The target was UPF0102 protein SAMN00808754_1232.

Target sequence: MNCGRRQKGWQGEEVAATFLKEQGYHLRERNFRCPLGEIDIVAEEGGEIVFIEVRTRSSSAFGLPQESIDFRKQNRLRRLASFYLKQRKLHGQPCRFDVVAVLLNGQGRVARIELIRGAF

Starting antibody Fv, with its heavy (HC) and light (LC) variable domains each numbered sequentially: VH: EVQLVESGGGLVQPGGSLRLSCAASGFTFSKYWMSWVRQAPGKGPEWVANISGRSYSIHYVDSVKGRFTISRDNAKNSLYLQMNSLRAEDTAVYYCARLGGIGSGEYYWGQGTLVTVSS VL: DIQMTQSPSSLSASVGDRVTVTCRASEFISDHLNWYQQKPGKAPKVLIYAADKLQSGVPSRFSGSGSGTDFTLTISSLQPEDFATYYCQQNLLGLITFGQGTKLEIK

Here is the predicted structure of the unmutated complex.
């Protein structure tokens, strides 16, 4: 199995977590896991429960500023969020989905962070 | 006091185009998914399209893909549906709706605007 | 795509009767199901959300139950104003889906 892929994922999530705290998010959990899959970050912000998908990318000449999460992935995250809310007894709480895109340069350092509130 | 008011419906020939509008008030429009739902005569509602608060995510029912375009203007609190290449089976009352997502229980519908596609 | 199947498609009943309408989802949707009432010429009106929660202003004779894939709307004692068409709608996945409806007619 590929340890390098796992290490890069951790780097992006750590960067995202730090960035979100600086933006006023209160982190509830990281890497929530259940039989349906995993949620990268769960936080509170603006009176809402926020489910955050972290995307880490290397810079590319072909890169668009923003790419959508595909519909199947969005629905998987909705199922995960529904499970989380039920398990934590948070039914009826307002919630949303945010995306944090972490762009790394050729040396693996952070070139840019984008936050899309209420992405889906 | 949430209000959704549709406009732009009418009679159009097959192959024609219409643009529906929905004026929203009474809530922070940019925070919410908005939807178009249609109801053909004698039939149940059919979801047509939805769009996230900042237009990051857009989805359509298969029967309208490539022909219809949903959009929004958050500065004007307005939702739109551009309908091209209209067919007789698109004849319906079209509703603007704010349907709740996960963790929300509040749902609102406009009064609807009639679209008739006929020769 | 999730399919929502309602039954029966129509039924006749008298004022004072207890009636039930069922809705089945083709996939697991937990409790993310709404029930609507629609009268001719009007937009649908929410009765029940989250499978069993009564919308504000809706009479307590309406109730919802179920979870997962099988759901029921119950009207405990029909009133004259309850003769209408009833729809279920799933609200978990981004592709929002309605049932075909159940028309409730006076006998």
């Amino acid at each position: 199995m590929n340890c390098g892929r796992r290490q890069k994922g951790w780097q992006g999530e750590e960067v995202a977590a730090t960035f979100l705290k600086e933006q006023g998010y209160h982190l509830r959990e990281r890497n929530f896991r259940c039989p349906l899959g995993e949620i990268d970050i769960v936080a509170e912000e603006g009176g809402e429960i926020v489910f955050i998908e972290v995307r880490t990318r290397s810079s590319s000449a072909f890169g668009l500023p923003q790419e959508s999460i595909d519909f199947r992935k969005q629905n998987r995250l909705r199922r995960l969020a529904s499970f989380y809310l039920k398990q934590r007894k948070l039914h009826g709480q307002p919630c949303r989905f945010d995306v944090v895109a972490v762009l790394l340069n050729g040396q693996g350092r952070v070139a840019r962070i984008e936050l899309i509130r209420g992405a889906f | 006091e949430v209000q959704l008011v549709e406009s732009g419906g009418g009679l159009v020939q097959p192959g024609g185009s219409l643009r529906l509008s929905c004026a929203a008030s009474g809530f922070t429009f940019s925070k919410y998914w908005m939807s178009w739902v249609r109801q053909a005569p004698g039939k149940g509602p059919e979801w047509v399209a939805n769009i996230s608060g900042r237009s990051y995510s857009i989805h359509y029912v298969d029967s309208v893909k490539g022909r219809f375009t949903i959009s929004r203007d958050n500065a004007k609190n307005s939702l739109y549906l551009q309908m091209n290449s209209l067919r007789a089976e698109d004849t319906a009352v079209y509703y603007c709706a704010r349907l709740g997502g996960i963790g929300s229980g509040e749902y609102y519908w406009g009064q609807g605007t009639l679209v008739t596609v006929s020769s | 795509d999730i399919q929502m199947t309602q039954s029966p498609s129509s039924l006749s009943a008298s004022v004072g009767d207890r009636v039930t309408v069922t809705c089945r989802a083709s996939e697991f949707i937990s409790d993310h199901l709404n029930w609507y009432q629609q009268k001719p010429g009007k937009a649908p009106k929410v009765l029940i959300y989250a499978a069993d929660k009564l919308q504000s202003g809706v009479p307590s004779r309406f109730s919802g139950s179920g979870s997962g894939t099988d759901f029921t709307l119950t009207i405990s004692s029909l009133q004259p104003e309850d003769f209408a068409t009833y729809y279920c709608q799933q609200n978990l996945l981004g592709l929002i889906t309605f049932g075909q409806g159940t028309k409730l007619e006076i006998k």

Every structure and binding effect described here was a computational prediction, not a measurement.

## Trial 1: HC Gly53

Isoleucine in place of HC Gly53 seemed to leave predicted affinity about where it was. This CDR-H2 glycine had no steady target contact, whereas isoleucine packed against the target's Glu48. However, the pose shifted and HC Ile102 lost its packing on target Arg78, so gain and loss may have cancelled. The starting design remained the incumbent.

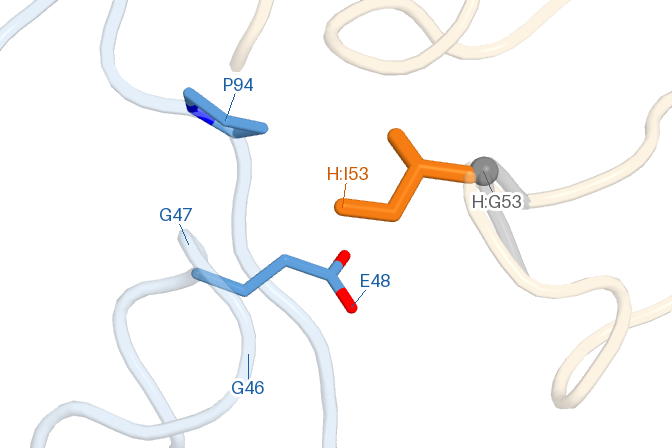
Isoleucine (orange) in place of HC Gly53 (gray, old binder laid onto the new pose), with target Glu48 and Pro94 in blue. In every panel, a dashed line is a polar contact in that particular model; the text goes by what most predictions agree on, which may be fewer bonds.

## Trial 2: LC Leu93

With glycine in place of LC Leu93, predicted binding deteriorated sharply versus the incumbent. This CDR-L3 leucine had rested against the target's helical residues Asn75 and Arg79, and the variant could not be placed with confidence. Glycine removes the side chain and loosens the backbone, and either could have unsettled the loop.

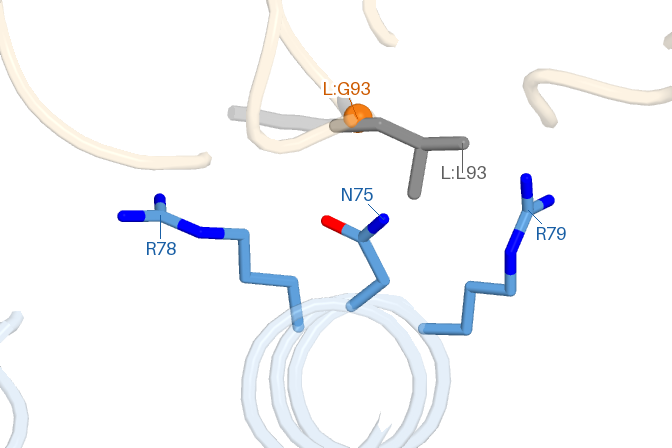
Glycine in place of LC Leu93, with target Asn75, Arg78 and Arg79.

## Trial 3: HC Tyr56

When asparagine was introduced in place of HC Tyr56, the modelled complex was weaker. The CDR-H2 tyrosine had packed on target Ser68, Val99, Ile116 and Ala119, with hydrogen bonds to Ser68 and the Ile69 backbone. Asparagine instead bonded to the backbone of target Arg117 and Gly118, probably a poor exchange for a broad aromatic surface. LC Leu92 gained packing on target Arg79, but HC Arg54 came close to the like-charged target Arg117.

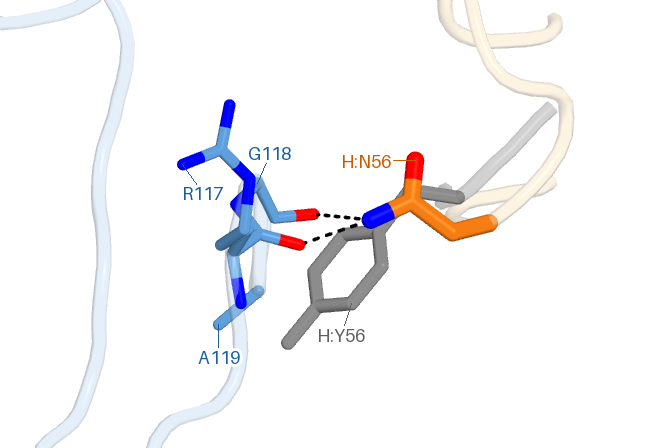
Asparagine in place of HC Tyr56, old binder laid onto the new pose, with target Arg117, Gly118 and Ala119.

## Trial 4: LC Leu93

The variant with isoleucine in place of LC Leu93 was predicted to bind more tightly than the incumbent, and replaced it. Both side chains packed on target Asn75 and Arg79, so those contacts did not explain the gain. Isoleucine branches closer to the backbone and may have steadied the loop while keeping its hydrophobic bulk.

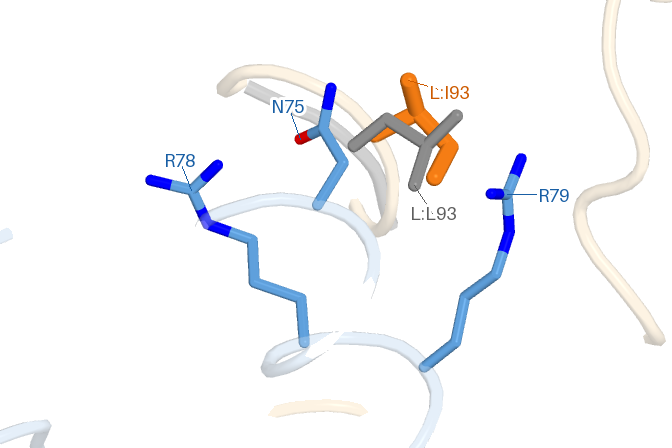
Isoleucine in place of LC Leu93, with target Asn75, Arg78 and Arg79.

## Trial 5: HC Arg54

The computed effect of leucine in place of HC Arg54 was unfavorable. In the new incumbent, this CDR-H2 arginine formed a salt bridge with target Glu45 and packed on Gly46, despite lying near the positive Arg96. Leucine packed on target Arg117 instead, and losing the charge pair plausibly hurt.

HC Trp33 and HC Ser57 gained packing on target Phe120, but HC Trp33 lost its hydrogen bond to the target's Cys95 backbone. HC Tyr56 also came off target Arg96, and LC Ile93 off target Asn75.

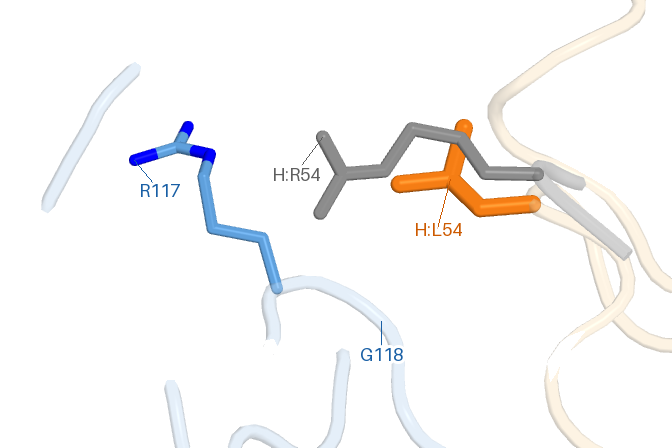
Leucine in place of HC Arg54, old binder laid onto the new pose, with target Arg117 and Gly118.

## Trial 6: LC Gly94

Asparagine in place of LC Gly94 appeared to lower predicted affinity. The CDR-L3 glycine had hydrogen-bonded through its backbone to target Asn75, while asparagine only grazed target Cys95. LC Ile93 lost its packing on target Arg79, and HC Ile102 on target Ser82. The loop may have needed glycine's small size or backbone freedom to sit against the helix.

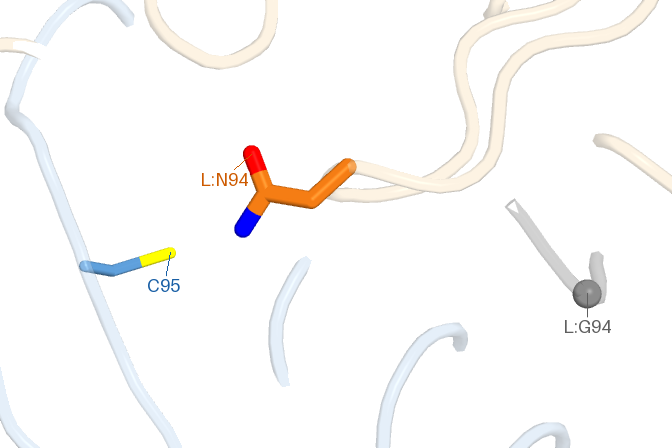
Asparagine in place of LC Gly94, old binder laid onto the new pose, with target Cys95.

## Trial 7: HC Tyr56

With tryptophan in place of HC Tyr56, computed binding held roughly steady, and the incumbent stayed. The tyrosine by now lay against target Arg96 and Arg117, as did the tryptophan, consistent with either ring suiting arginine's flat, charged end. HC Arg54 gained a salt bridge with target Glu48, while HC Trp33 lost its bond to the target's Cys95 backbone.

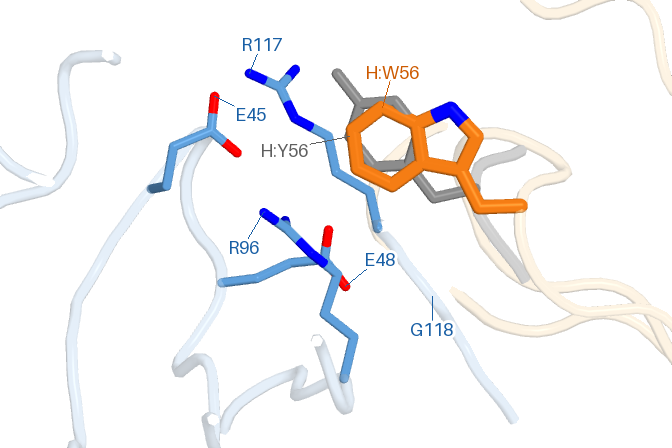
Tryptophan in place of HC Tyr56, with target Glu48, Arg96 and Arg117.

## Trial 8: HC Arg54

When tyrosine went in place of HC Arg54, the predicted complex was far weaker. The salt bridge to target Glu45 and packing on Gly46 disappeared, and tyrosine found no lasting partner. The pose moved, breaking hydrogen bonds from HC Trp33 and HC Ser57 to the target backbone at Cys95 and Gly118, respectively. Together with the leucine result, this suggested that arginine's charge and reach helped anchor the loop.

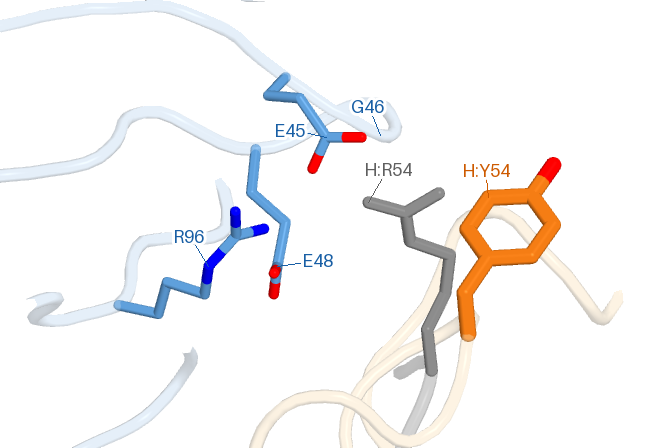
Tyrosine in place of HC Arg54, with target Glu45, Gly46 and Arg96.

## Trial 9: HC Tyr56

The variant with glycine in place of HC Tyr56 was predicted to bind far less tightly than the incumbent. The ring that had covered target Arg96 and Arg117 was gone, and no reliable pose emerged. With tryptophan tolerated and asparagine unfavorable, this position appeared to need a large aromatic face.

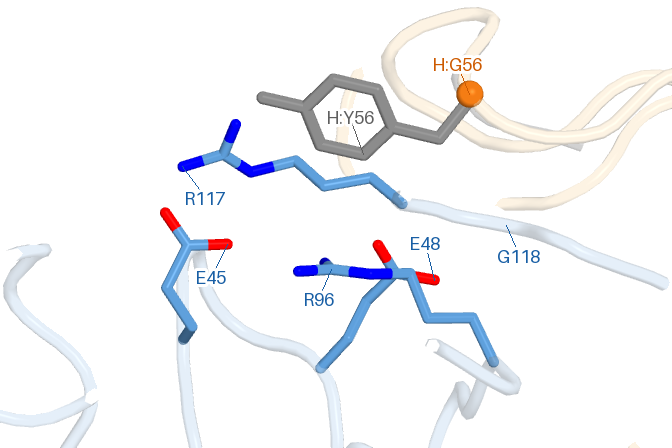
Glycine in place of HC Tyr56, variant laid onto the earlier pose, with target Arg96 and Arg117.

## Trial 10: LC Leu92

Serine in place of LC Leu92 had a strongly unfavorable computed effect on binding. This CDR-L3 leucine had packed on target Arg78 and Arg79, whose long aliphatic stems offer a hydrophobic surface. The variant's placement was uncertain, perhaps because a short, polar side chain could not cover that surface.

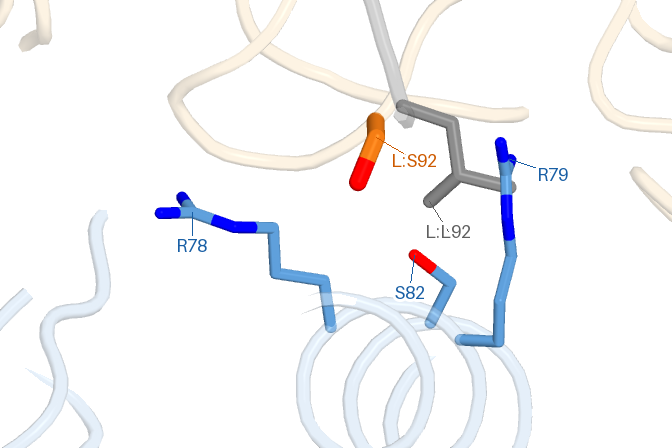
Serine in place of LC Leu92, with target Arg78, Arg79 and Ser82.

## Trial 11: LC Leu92

Glutamate in place of LC Leu92 seemed to leave predicted affinity far lower. Despite its complementary charge, it did not replace leucine's packing on target Arg78 and Arg79, merely brushing Arg79 and Ser82. HC Ile102 lost contact with target Arg78 and Phe97, and LC His32 lost its hydrogen bond to target Ser82. Both substitutions here pointed to a need for nonpolar bulk.

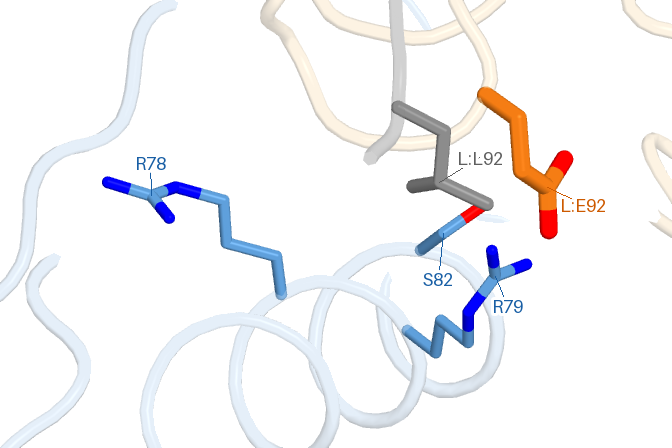
Glutamate in place of LC Leu92, with target Arg78, Arg79 and Ser82.

## Trial 12: HC Ser57

With glutamine in place of HC Ser57, modelled binding deteriorated greatly. The CDR-H2 serine had packed on target Gly118 and hydrogen-bonded to its backbone. Glutamine made the same kinds of contact with target Phe120 instead, and HC Trp33 lost its bond to the target's Cys95 backbone. The longer side chain may have disturbed a close fit, though the contacts hardly explained so large a drop.

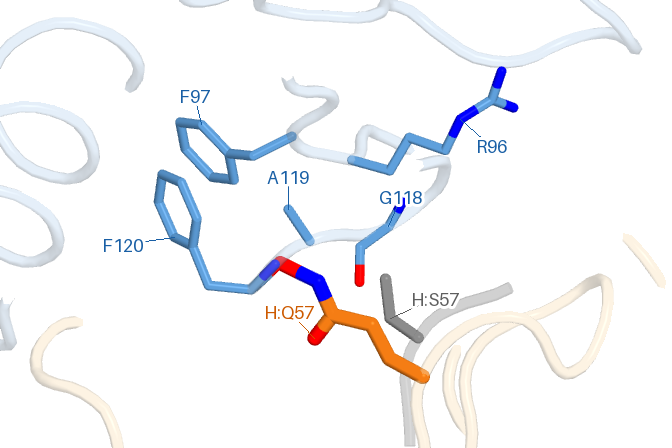
Glutamine in place of HC Ser57, with target Gly118, Ala119 and Phe120.

## Trial 13: LC His32

When aspartate was introduced in place of LC His32, the predicted complex was tighter, and the variant became the incumbent. This CDR-L1 position kept its hydrogen bond to target Ser82 and added a salt bridge to Lys86, one helical turn along, which plausibly contributed to the gain.

The pose also shifted. HC Ile102, in CDR-H3, left target Arg78, Cys95 and Phe97 to pack on Lys86 and form a backbone-to-backbone hydrogen bond with Gly92. The LC Ile93 backbone gained a hydrogen bond to target Arg78.

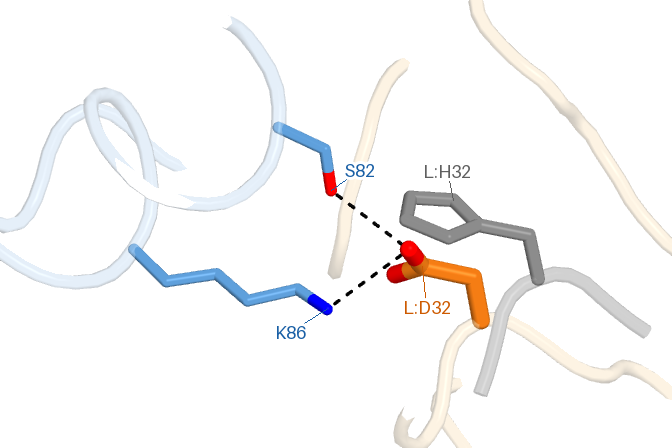
Aspartate in place of LC His32, with target Ser82 and Lys86.

## Trial 14: HC Gly103

The variant with glutamate in place of HC Gly103 was predicted to bind about as tightly as the incumbent, and was not kept. The CDR-H3 glycine had scarcely reached target His91, whereas glutamate hydrogen-bonded to it and packed on both His91 and Lys86. The cost of desolvating a carboxylate may have offset these contacts.

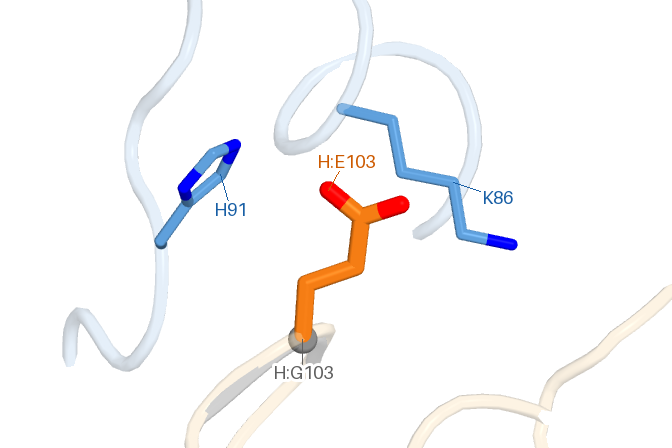
Glutamate in place of HC Gly103, with target Lys86 and His91.

## Trial 15: HC Tyr32

Arginine in place of HC Tyr32 had essentially no computed effect on binding, so the incumbent stood. The CDR-H1 tyrosine had packed on target Pro94, while arginine hydrogen-bonded to the backbone of Gly92 in the same target loop. HC Lys31 also came off target Pro94. This looked like an even trade of packing for a polar contact.

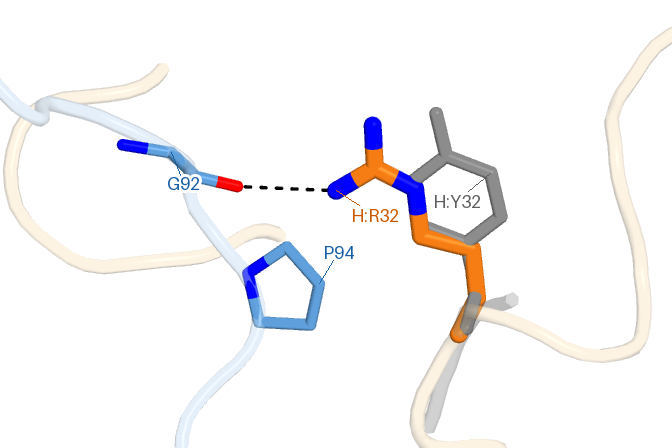
Arginine in place of HC Tyr32, with target Gly92 and Pro94.

## Trial 16: HC Gly53

Isoleucine in place of HC Gly53 appeared to raise predicted affinity, and the mutation was kept. Where glycine had no steady contact, isoleucine packed on target Glu48 and Pro94, while HC Lys31 and HC Tyr32 gave up their packing on that proline. In trial 1, the same mutation had been about neutral and packed only on Glu48. The intervening LC mutations may have positioned the loop to reach both.

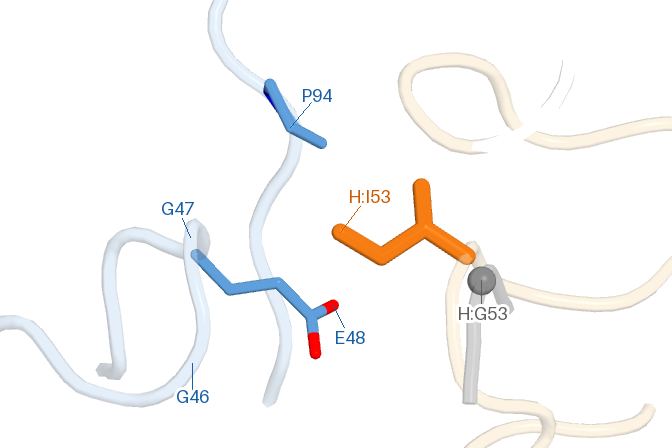
Isoleucine in place of HC Gly53, with target Glu48 and Pro94.

The best design overall combined HC Ile53, LC Asp32 and LC Ile93. It was predicted to bind far better than the start, with a confidently modelled interface.

Final sequence: VH: EVQLVESGGGLVQPGGSLRLSCAASGFTFSKYWMSWVRQAPGKGPEWVANISIRSYSIHYVDSVKGRFTISRDNAKNSLYLQMNSLRAEDTAVYYCARLGGIGSGEYYWGQGTLVTVSS VL: DIQMTQSPSSLSASVGDRVTVTCRASEFISDDLNWYQQKPGKAPKVLIYAADKLQSGVPSRFSGSGSGTDFTLTISSLQPEDFATYYCQQNLIGLITFGQGTKLEIK

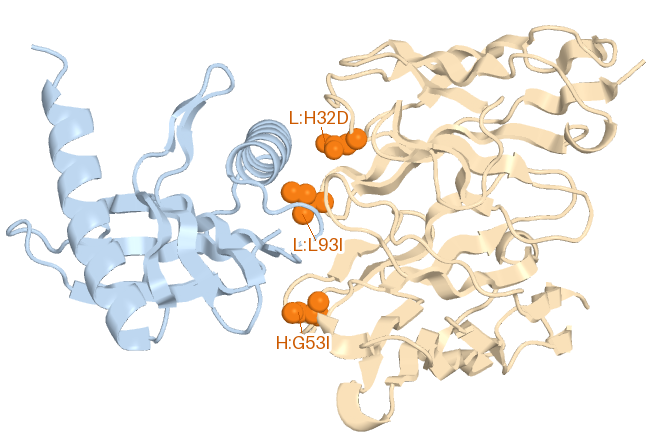
The final complex, target pale blue and binder pale orange, with side chains that differ from the start as orange spheres.

Along the target's helix, the predictions favored hydrophobic bulk at LC 92 and 93. In the final model, LC Leu92 covered target Arg78 and Arg79, and LC Ile93 packed on target Arg78, Ala81, Cys95 and Phe97. Glycine was preferred to asparagine at LC 94. Acidic residues fitted nearby, with LC Asp32 and LC Asp31 pairing with target Lys86, and LC Glu27 with target Arg79.

Against the target's strands and loops, the predictions favored arginine at HC 54 for target Glu45, an aromatic ring at HC 56 for target Arg96 and Arg117, and a small serine at HC 57. Isoleucine at HC 53 helped once it could reach target Pro94. HC Trp33 and HC Ile102 supplied hydrogen bonds to the target backbone, though neither was mutated.

The changes to avoid, by these predictions, were stripping the side chain from LC 93, making LC 92 polar or acidic, removing the HC 56 ring, neutralizing HC 54 and lengthening HC 57.